A cysteine on a helix, next to an arginine, marks the site that this nanobody (VHH) is designed to bind on a putative quinol monooxygenase from Ensifer. Every structure and effect below comes from a structure prediction model, and real binding may differ.

Target sequence: MSKTFYQVIAYYHSKPGCGDAVEARLHELAMASRAESGNIAYAFYRSPENTDHFAILEEYVDEAAFGAHRCSAHFQTIALEKIVPMLETRNVKGFVCSR

Starting binder: QVQLVESGGGLVQAGGSLRLSCAASGITISDYYMAWYRQDPGKQRALVARIAFNGSTIYDDSVKGRFTISRDNAKNTVHLQMNSLKPEDTAVYYCNALNDENLRSYWGQGTQVTVSS

The two are predicted to dock like this:
């Protein structure tokens, strides 16, 4: 019987010159996110072609666990209050996957 | 066209209560983080309270235990119950809606709250 999980791919484009600050906050957000009971994986990558661009690959046990992530205290305090003001754009895609 | 319309501000004596309301049109707030911010003259807006789409809340430390944010998705409204008001709570209060996935954000016009000693 195949197991499913919820895959999230987020793209952050920081304001010019904010890439280092965004990276520092992403380290904090990743550590807190990995501690969530519903998180399977959380990794982020910074583009060498444009150092203001990031991709974040996240895996959750289900979509409800991703919902809990978005509503967590660390998401609100780190992502919404600290990272988002440094972003030009943010795009998030989520979908159910099988292993 | 999106509009957030605040109401319920006014003049109140210290120790009193006010209930701020925010009526949204042009969006369905169920997919939005809803928040109240305050602004003092010459300063940037500061978060007072936020409520996520699942009902979880955060508050500025200075208002914990005194203020309660709530949402009514069926009426497309958000409220701030302000109890035990202090002169320091005097400010213009703004309603905010944020879609965290695409960063769309909307602001109301603000409502004045004045707390007299």
């Amino acid at each position: 019987m195949s197991k499913t999980f919820y895959q999230v791919i987020a793209y952050y484009h920081s304001k010019p010159g904010c890439g280092d600050a965004v990276e520092a906050r992403l380290h904090e957000l990743a550590m807190a996110s990995r501690a969530e009971s519903g998180n399977i994986a959380y990794a982020f990558y910074r583009s060498p072609e444009n150092t203001d661009h990031f991709a974040i690959l996240e895996e959750y046990v289900d979509e409800a666990a991703f919902g809990a992530h978005r509503c967590s205290a660390h998401f609100q305090t780190i992502a919404l209050e600290k990272i988002v003001p440094m972003l030009e754009t943010r795009n998030v895609k989520g979908f159910v996957c099988s292993r | 066209q999106v509009q957030l319309v605040e109401s319920g501000g006014g003049l109140v004596q210290a120790g009193g209560s006010l209930r701020l309301s925010c009526a949204a049109s042009g969006i369905t707030i169920s997919d939005y983080y809803m928040a109240w911010y305050r602004q003092d003259p010459g300063k940037q807006r500061a978060l007072v309270a936020r409520i996520a789409f699942n009902g979880s809340t955060i508050y500025d430390d200075s208002v914990k235990g005194r203020f309660t944010i709530s949402r009514d998705n069926a009426k497309n409204t958000v409220h701030l119950q302000m109890n035990s008001l202090k002169p320091e709570d005097t400010a213009v209060y703004y309603c905010n809606a944020l879609n965290d996935e695409n960063l769309r954000s909307y602001w109301g016009q603000g409502t004045q709250v004045t707390v007299s000693s």

Residues are numbered sequentially along each chain, not by an antibody scheme. Each mutant carries one mutation in the binder and is compared with the baseline, the best design so far.

## Mutant 1

Is Leu98→Gly any cause for concern?

Prediction: Yes, binding is expected to worsen sharply. Leu98 in CDR3 rests against the target's Leu80, and with glycine the model finds no reliable complex. Losing this hydrophobic contact, or loosening the loop, may be responsible.

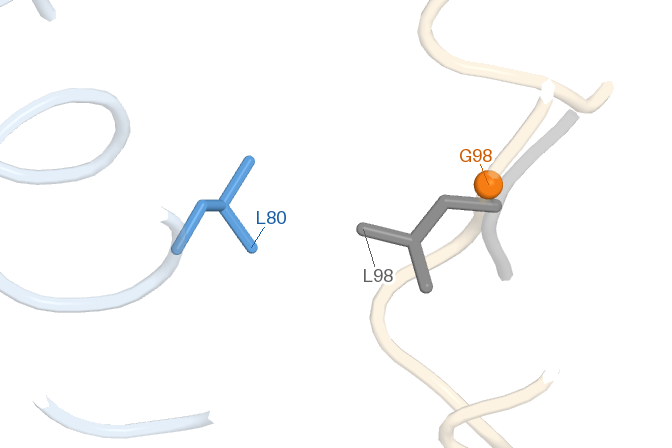
Leu98→Gly beside Leu80, with the old side chain in gray, the new in orange and target residues in blue. Only one of the repeated predictions is pictured each time, with dashes for its possible hydrogen bonds; a bond that most other predictions lack is treated as absent in the text.

## Mutant 2

Does Ala52→Lys reduce affinity for the target?

Prediction: Yes, modelled affinity falls steeply. Ala52 in CDR2 touches the target's Cys71, whereas the lysine mutant has no dependable placement. A long side chain probably lacks room here.

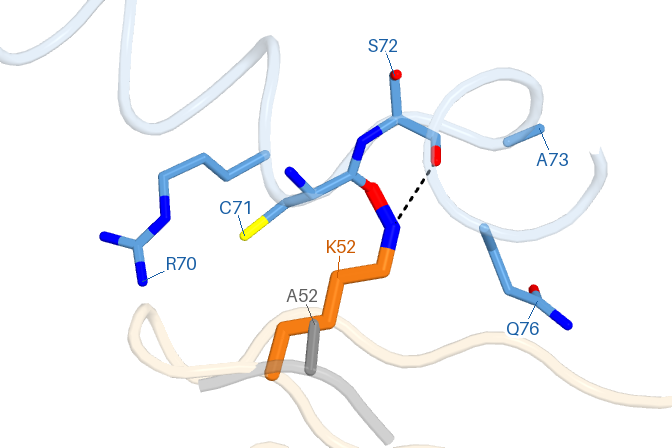
Ala52→Lys near the target's Arg70, Cys71 and Gln76.

## Mutant 3

Is Arg50→Thr enhancing, neutral or detrimental?

Prediction: Detrimental. Arg50 in CDR2 forms a salt bridge with the target's Glu81, while threonine, short and uncharged, only grazes Gln76. CDR3 also loses contacts with the target's Leu80, Thr89 and Arg90, suggesting that the arginine steadies the wider interface.

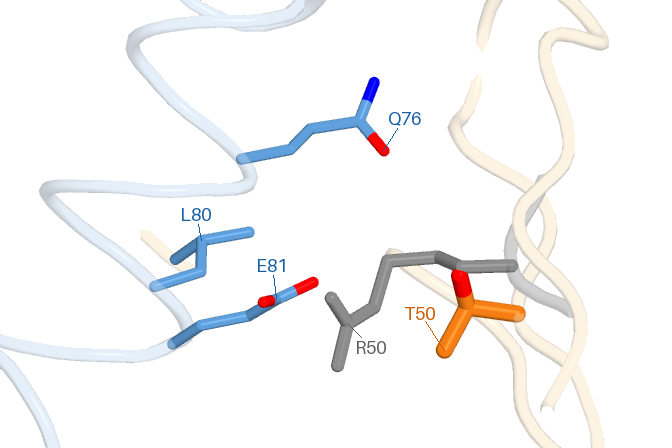
Arg50→Thr with the target's Gln76, Leu80 and Glu81.

## Mutant 4

How would you summarise the effect of Asp31→Glu?

Prediction: Essentially unaltered binding. Neither acid makes a lasting target contact from this CDR1 position, so the extra length likely matters little. The baseline keeps aspartate.

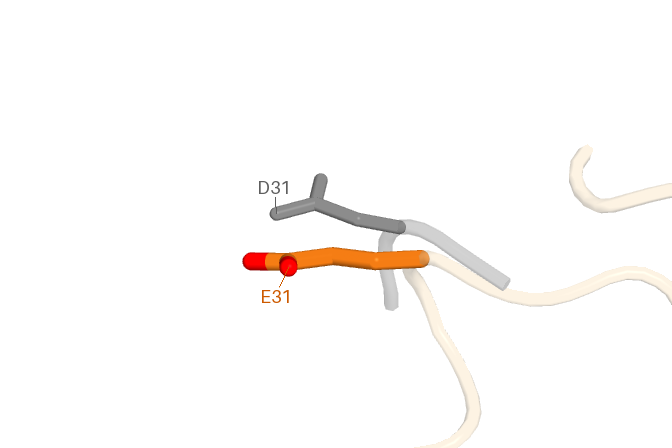
Asp31→Glu, with no target residue near enough to show.

## Mutant 5

After Ser56→Ile, does binding go down?

Prediction: No, it is expected to go up. Ser56 in CDR2 hydrogen-bonds to the backbone of the target's Cys71. Isoleucine instead lies against Cys71 and Ser72, and its own backbone hydrogen-bonds to the target's Gln76. The broader fit seems to outweigh both the serine's bond and a lost contact between the binder's Asp100 and the target's Phe75. Ile56 joins the baseline.

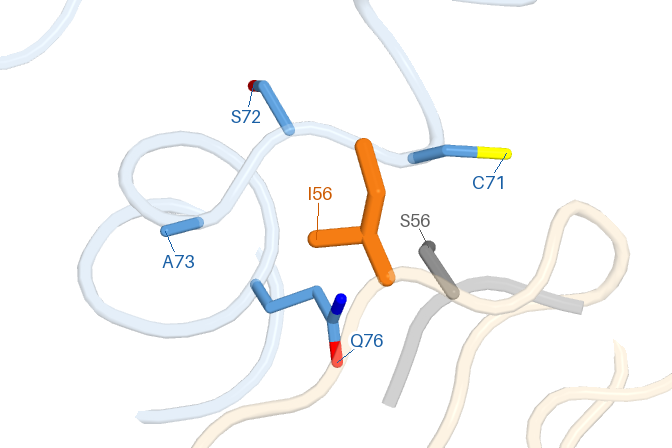
Ser56→Ile beside the target's Cys71, Ser72 and Gln76.

## Mutant 6

Is binding preserved, improved or reduced following Asp100→Glu?

Prediction: Preserved. At this CDR3 position, both acids form salt bridges with the target's Arg70 and Arg90 and a backbone hydrogen bond to Arg90. Glutamate adds packing against Phe75 and Arg90, but the binder's Phe53 and Glu101 stop packing against Arg70. These changes may cancel, and Asp100 stays.

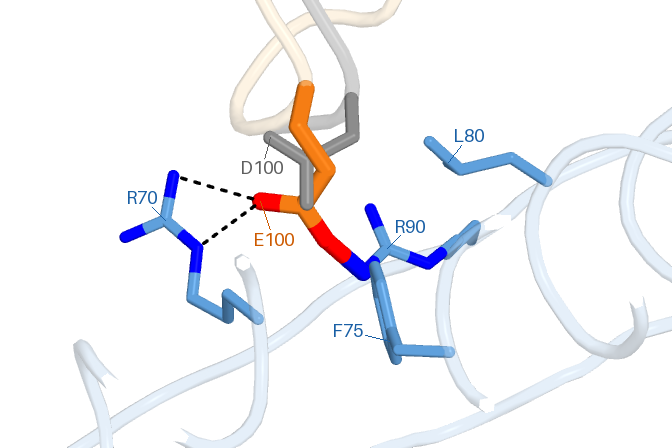
Asp100→Glu among the target's Arg70, Phe75 and Arg90.

## Mutant 7

Is there reason to worry about Tyr33→Lys?

Prediction: Yes, computed binding is far poorer. Tyr33 in CDR1 hydrogen-bonds to the backbone of the target's Arg70 and leans on Gln76 and Leu80. With lysine, no convincing complex emerges. A flexible, charged chain is probably a poor substitute for a flat ring here.

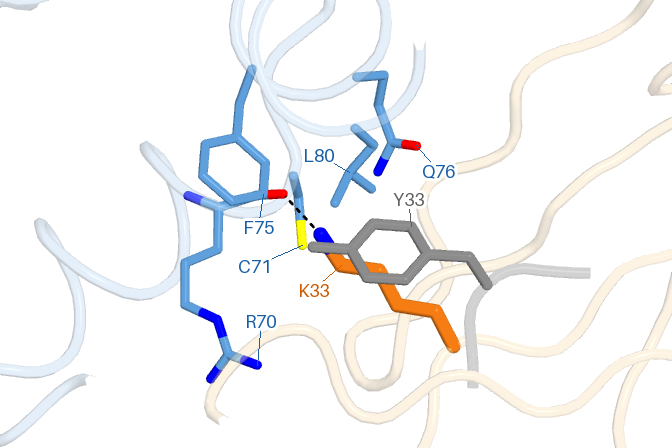
Tyr33→Lys with the target's Arg70, Gln76 and Leu80.

## Mutant 8

Does Ile58→Ser lower affinity?

Prediction: Yes, modelled affinity decreases. Ile58 in CDR2 covers the target's Ala73, Gln76 and Thr77, but serine merely brushes Gln76 and Glu81. The binder's Arg50 and Ile56 also lose packing, although CDR3 gains some. A small polar group seems unable to fill this patch.

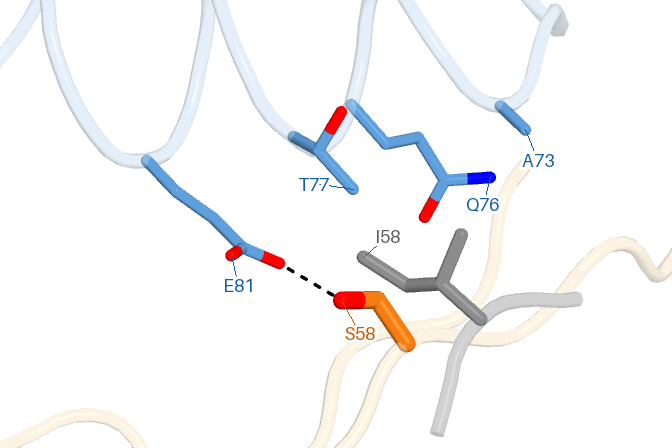
Ile58→Ser facing the target's Ala73, Gln76, Thr77 and Glu81.

## Mutant 9

Would you classify Asn54→Val as enhancing, neutral or detrimental?

Prediction: Strongly detrimental. Both residues touch the target's Cys71 from CDR2. Elsewhere, the binder's Ile56 loses the target's Ser72 and Asp100 regains Phe75, shifts that do not explain so large a drop. Asparagine may permit a loop shape that branched valine resists.

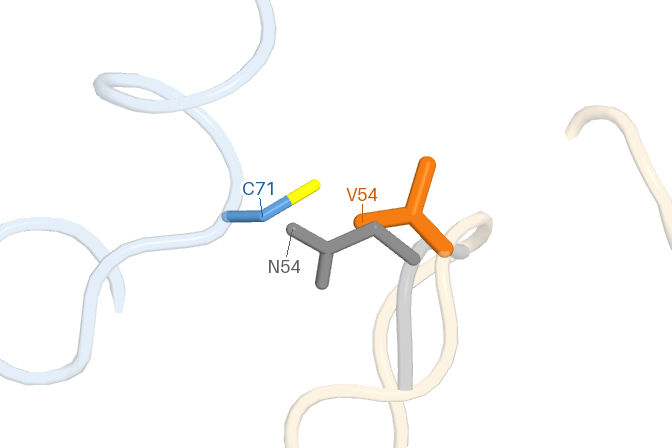
Asn54→Val next to the target's Cys71.

## Mutant 10

In brief, what does Ile58→Asn do to binding?

Prediction: Reduced binding. Asparagine gains a hydrogen bond to the target's Glu81 but gives up isoleucine's packing against Ala73, Gln76 and Thr77. The binder's Arg50 and Ile56 again lose contacts, while Asp100 gains one. The polar bond apparently cannot replace the nonpolar cover.

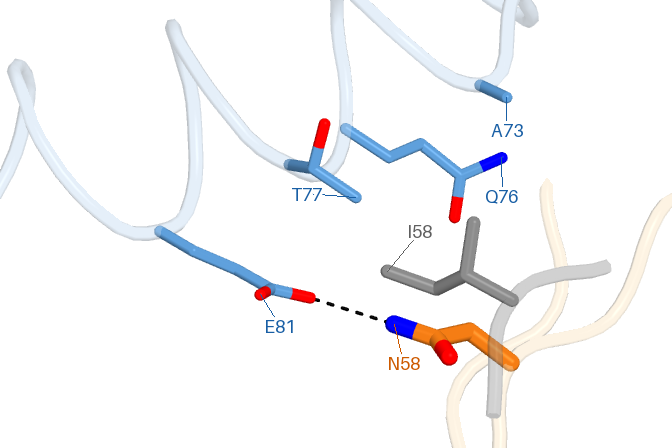
Ile58→Asn with the target's Ala73, Gln76, Thr77 and Glu81.

## Mutant 11

Does binding drop after Tyr33→His?

Prediction: No, computed binding rises. Histidine keeps the contact with the target's Leu80 and adds Cys71, though tyrosine's Gln76 contact and Arg70 hydrogen bond are absent in this model. The binder's Asp100 regains the target's Phe75, while Ile56 loses Ser72. Considering lysine too, the position seems to want a ring, and the smaller one may fit better. His33 is carried forward.

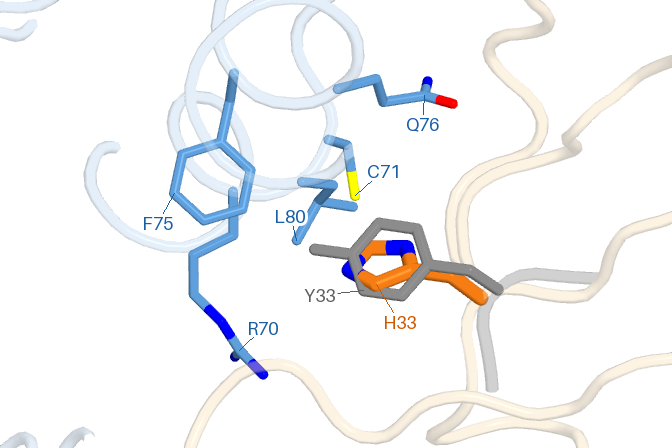
Tyr33→His near the target's Arg70, Cys71, Gln76 and Leu80.

## Mutant 12

Does Asp100→Asn preserve, improve or reduce binding?

Prediction: Greatly reduced. In this baseline, Asp100 pairs with the target's Arg70, touches Phe75 and makes a backbone hydrogen bond to Arg90. The asparagine mutant cannot be placed with confidence. Since asparagine is similar in size but neutral, and glutamate is tolerated, negative charge appears to be what counts.

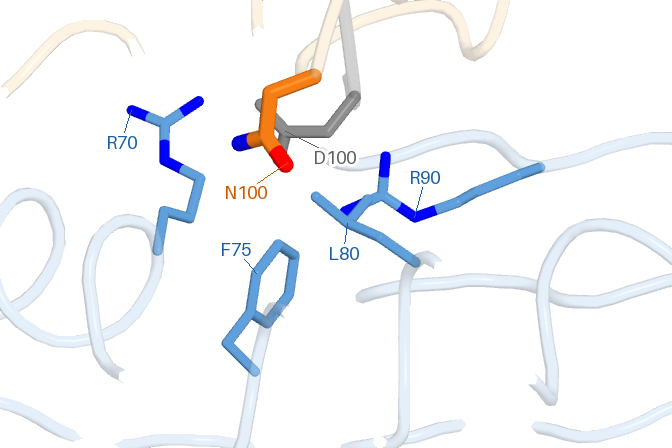
Asp100→Asn among the target's Arg70, Phe75 and Arg90.

## Mutant 13

Should Phe53→Tyr concern a designer?

Prediction: Yes, binding is expected to weaken. Both rings, in CDR2, lie against the target's Arg70 and Cys71, and tyrosine even adds a hydrogen bond to Arg70. The contacts do not explain the decline, though partly burying a hydroxyl may carry a cost.

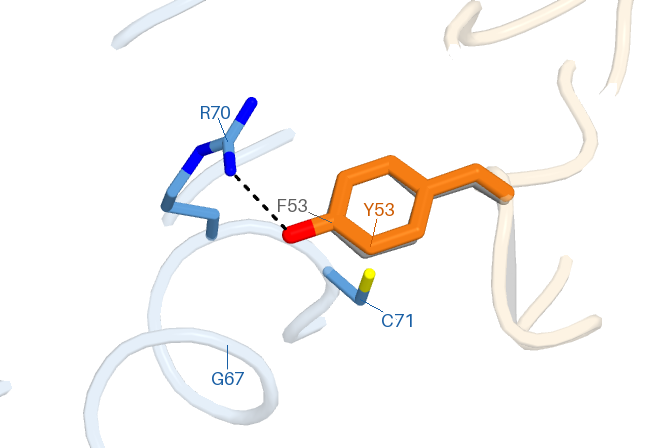
Phe53→Tyr beside the target's Gly67, Arg70 and Cys71.

## Mutant 14

Does Ile58→Val reduce affinity?

Prediction: No, modelled affinity holds about steady. Valine covers the same target residues as isoleucine: Ala73, Gln76 and Thr77. Set against serine and asparagine, this suggests that a branched nonpolar side chain matters more than its exact length. The baseline retains Ile58.

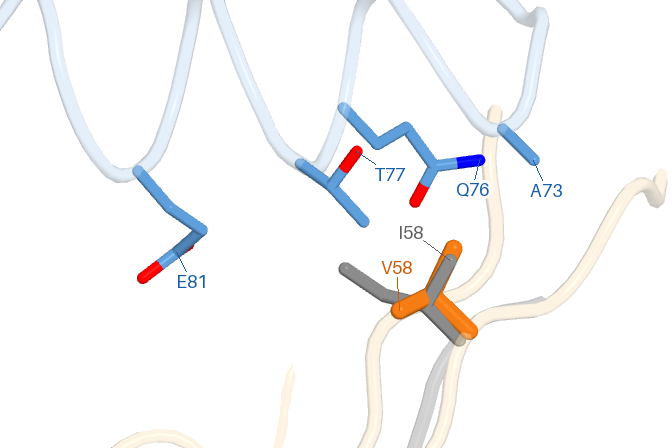
Ile58→Val against the target's Ala73, Gln76 and Thr77.

## Mutant 15

Which describes Arg50→Ala: enhancing, neutral or detrimental?

Prediction: Severely detrimental. Arg50 now lies along the target's Gln76 and Leu80 as well as pairing with Glu81. With alanine, the model settles on no trustworthy arrangement. Like threonine, alanine lacks the reach and positive charge that this position seems to need.

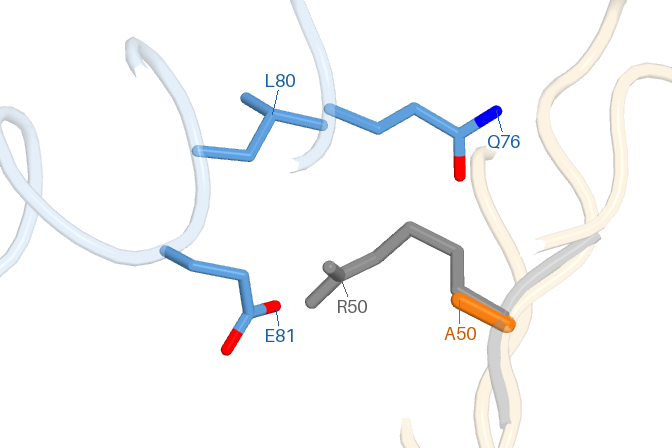
Arg50→Ala, overlaid on the baseline's pose, with the target's Gln76, Leu80 and Glu81.

## Mutant 16

What is the consequence of Ala52→Trp for binding?

Prediction: Much weaker binding. Alanine's methyl group sits against the target's Cys71, and replacing it with tryptophan leaves no credible complex. The bulky double ring probably collides with the target's helix.

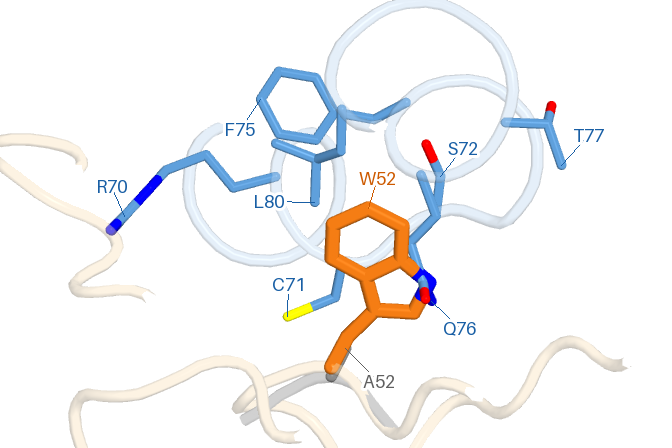
Ala52→Trp, overlaid on the baseline's pose, near the target's Cys71, Phe75, Gln76 and Leu80.

## Mutant 17

With Ala52→Leu, does binding decline?

Prediction: Yes, it is expected to decline sharply. Alanine's contact with the target's Cys71 again gives way to an uncertain placement. Charged, aromatic and aliphatic replacements all fare badly, which points to size as the shared problem.

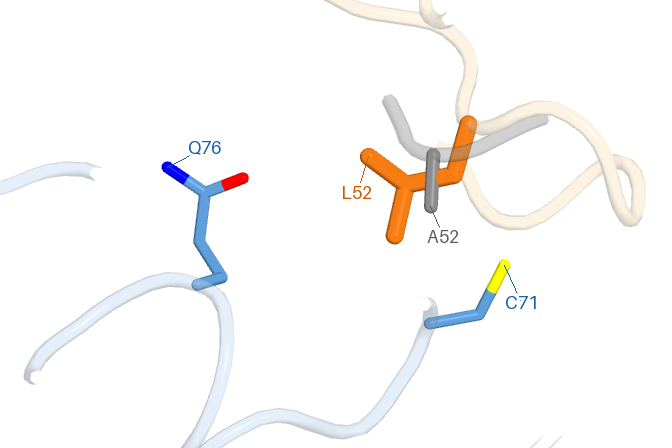
Ala52→Leu beside the target's Cys71 and Gln76.

## Mutant 18

Following Glu101→Leu, is binding preserved, improved or reduced?

Prediction: Improved. Glu101 in CDR3 touches the target's Arg70 and forms a salt bridge with it. Leucine gives up the bridge but nestles among Phe66, Arg70 and Val92, and the binder's Ile56 recovers the target's Ser72. Filling this largely nonpolar patch seems worth more than the charge pair, perhaps because the binder's Asp100 already partners Arg70. Leu101 enters the baseline.

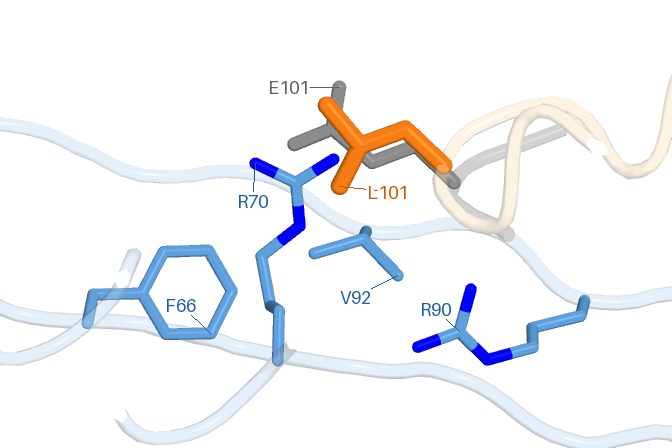
Glu101→Leu among the target's Phe66, Arg70, Arg90 and Val92.

## Mutant 19

Is Leu101→Val anything to worry about?

Prediction: Yes, computed binding worsens. Valine loses leucine's contacts with the target's Phe66 and Val92 and only skims Arg70 and Arg90. Being nonpolar is apparently not enough without the length to reach the patch. Leu101 stays.

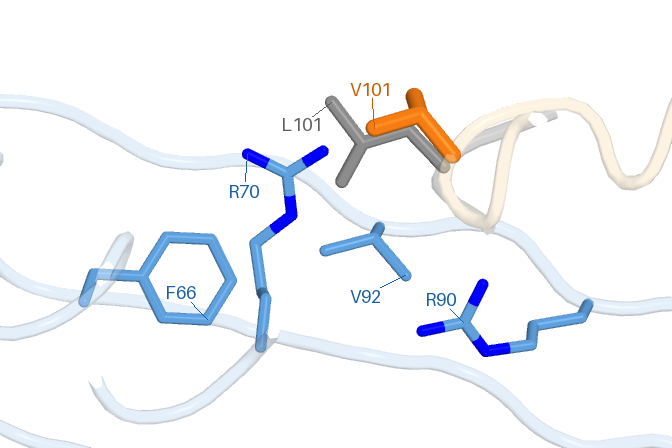
Leu101→Val with the target's Phe66, Arg70, Arg90 and Val92.

## What the target wants

The best design combines Tyr33→His, Ser56→Ile and Glu101→Leu. It is predicted to bind far better than the starting design, with a confidently modelled interface.

Final binder: QVQLVESGGGLVQAGGSLRLSCAASGITISDYHMAWYRQDPGKQRALVARIAFNGITIYDDSVKGRFTISRDNAKNTVHLQMNSLKPEDTAVYYCNALNDLNLRSYWGQGTQVTVSS

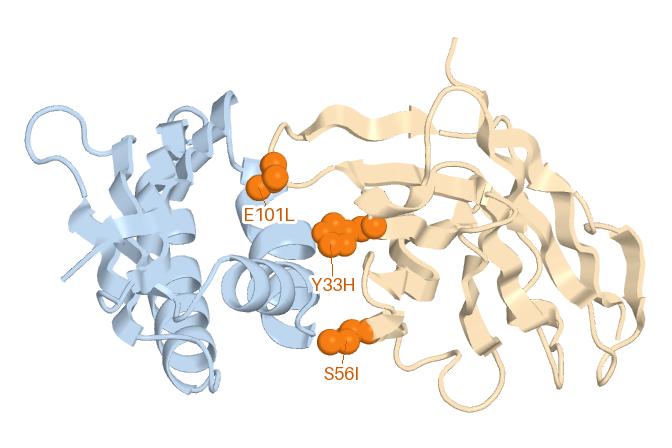
The final complex, with the target in pale blue, the binder in pale orange and the mutated side chains as orange spheres.

Around the target's Cys71, the predictions favor a close fit: small alanine at binder position 52, phenylalanine at 53, asparagine at 54 and nonpolar isoleucine at 56. They favor a compact ring at 33, where histidine in the final model touches the target's Cys71 and Leu80 and also hydrogen-bonds to the Arg70 backbone.

Two charges appear to anchor the binder: a long, positive side chain at 50 for the target's Glu81, and either acid at 100 for its Arg70. Nonpolar side chains are favored elsewhere, with isoleucine or valine at 58 over the target's Ala73, Gln76 and Thr77, leucine at 98 against Leu80, and leucine at 101 reaching Phe66 and Val92. The binder's Tyr37 and Leu47 also meet Glu81, and its Leu103 meets Val84 and Arg90, but these positions are untested.

The predictions argue against bulk at binder position 52, lysine at 33, valine at 54, polar residues at 58, shortening 50, 98 or 101, and neutralising 100. They also give no reward for a new hydrogen bond alone, as tyrosine at 53 and asparagine at 58 illustrate.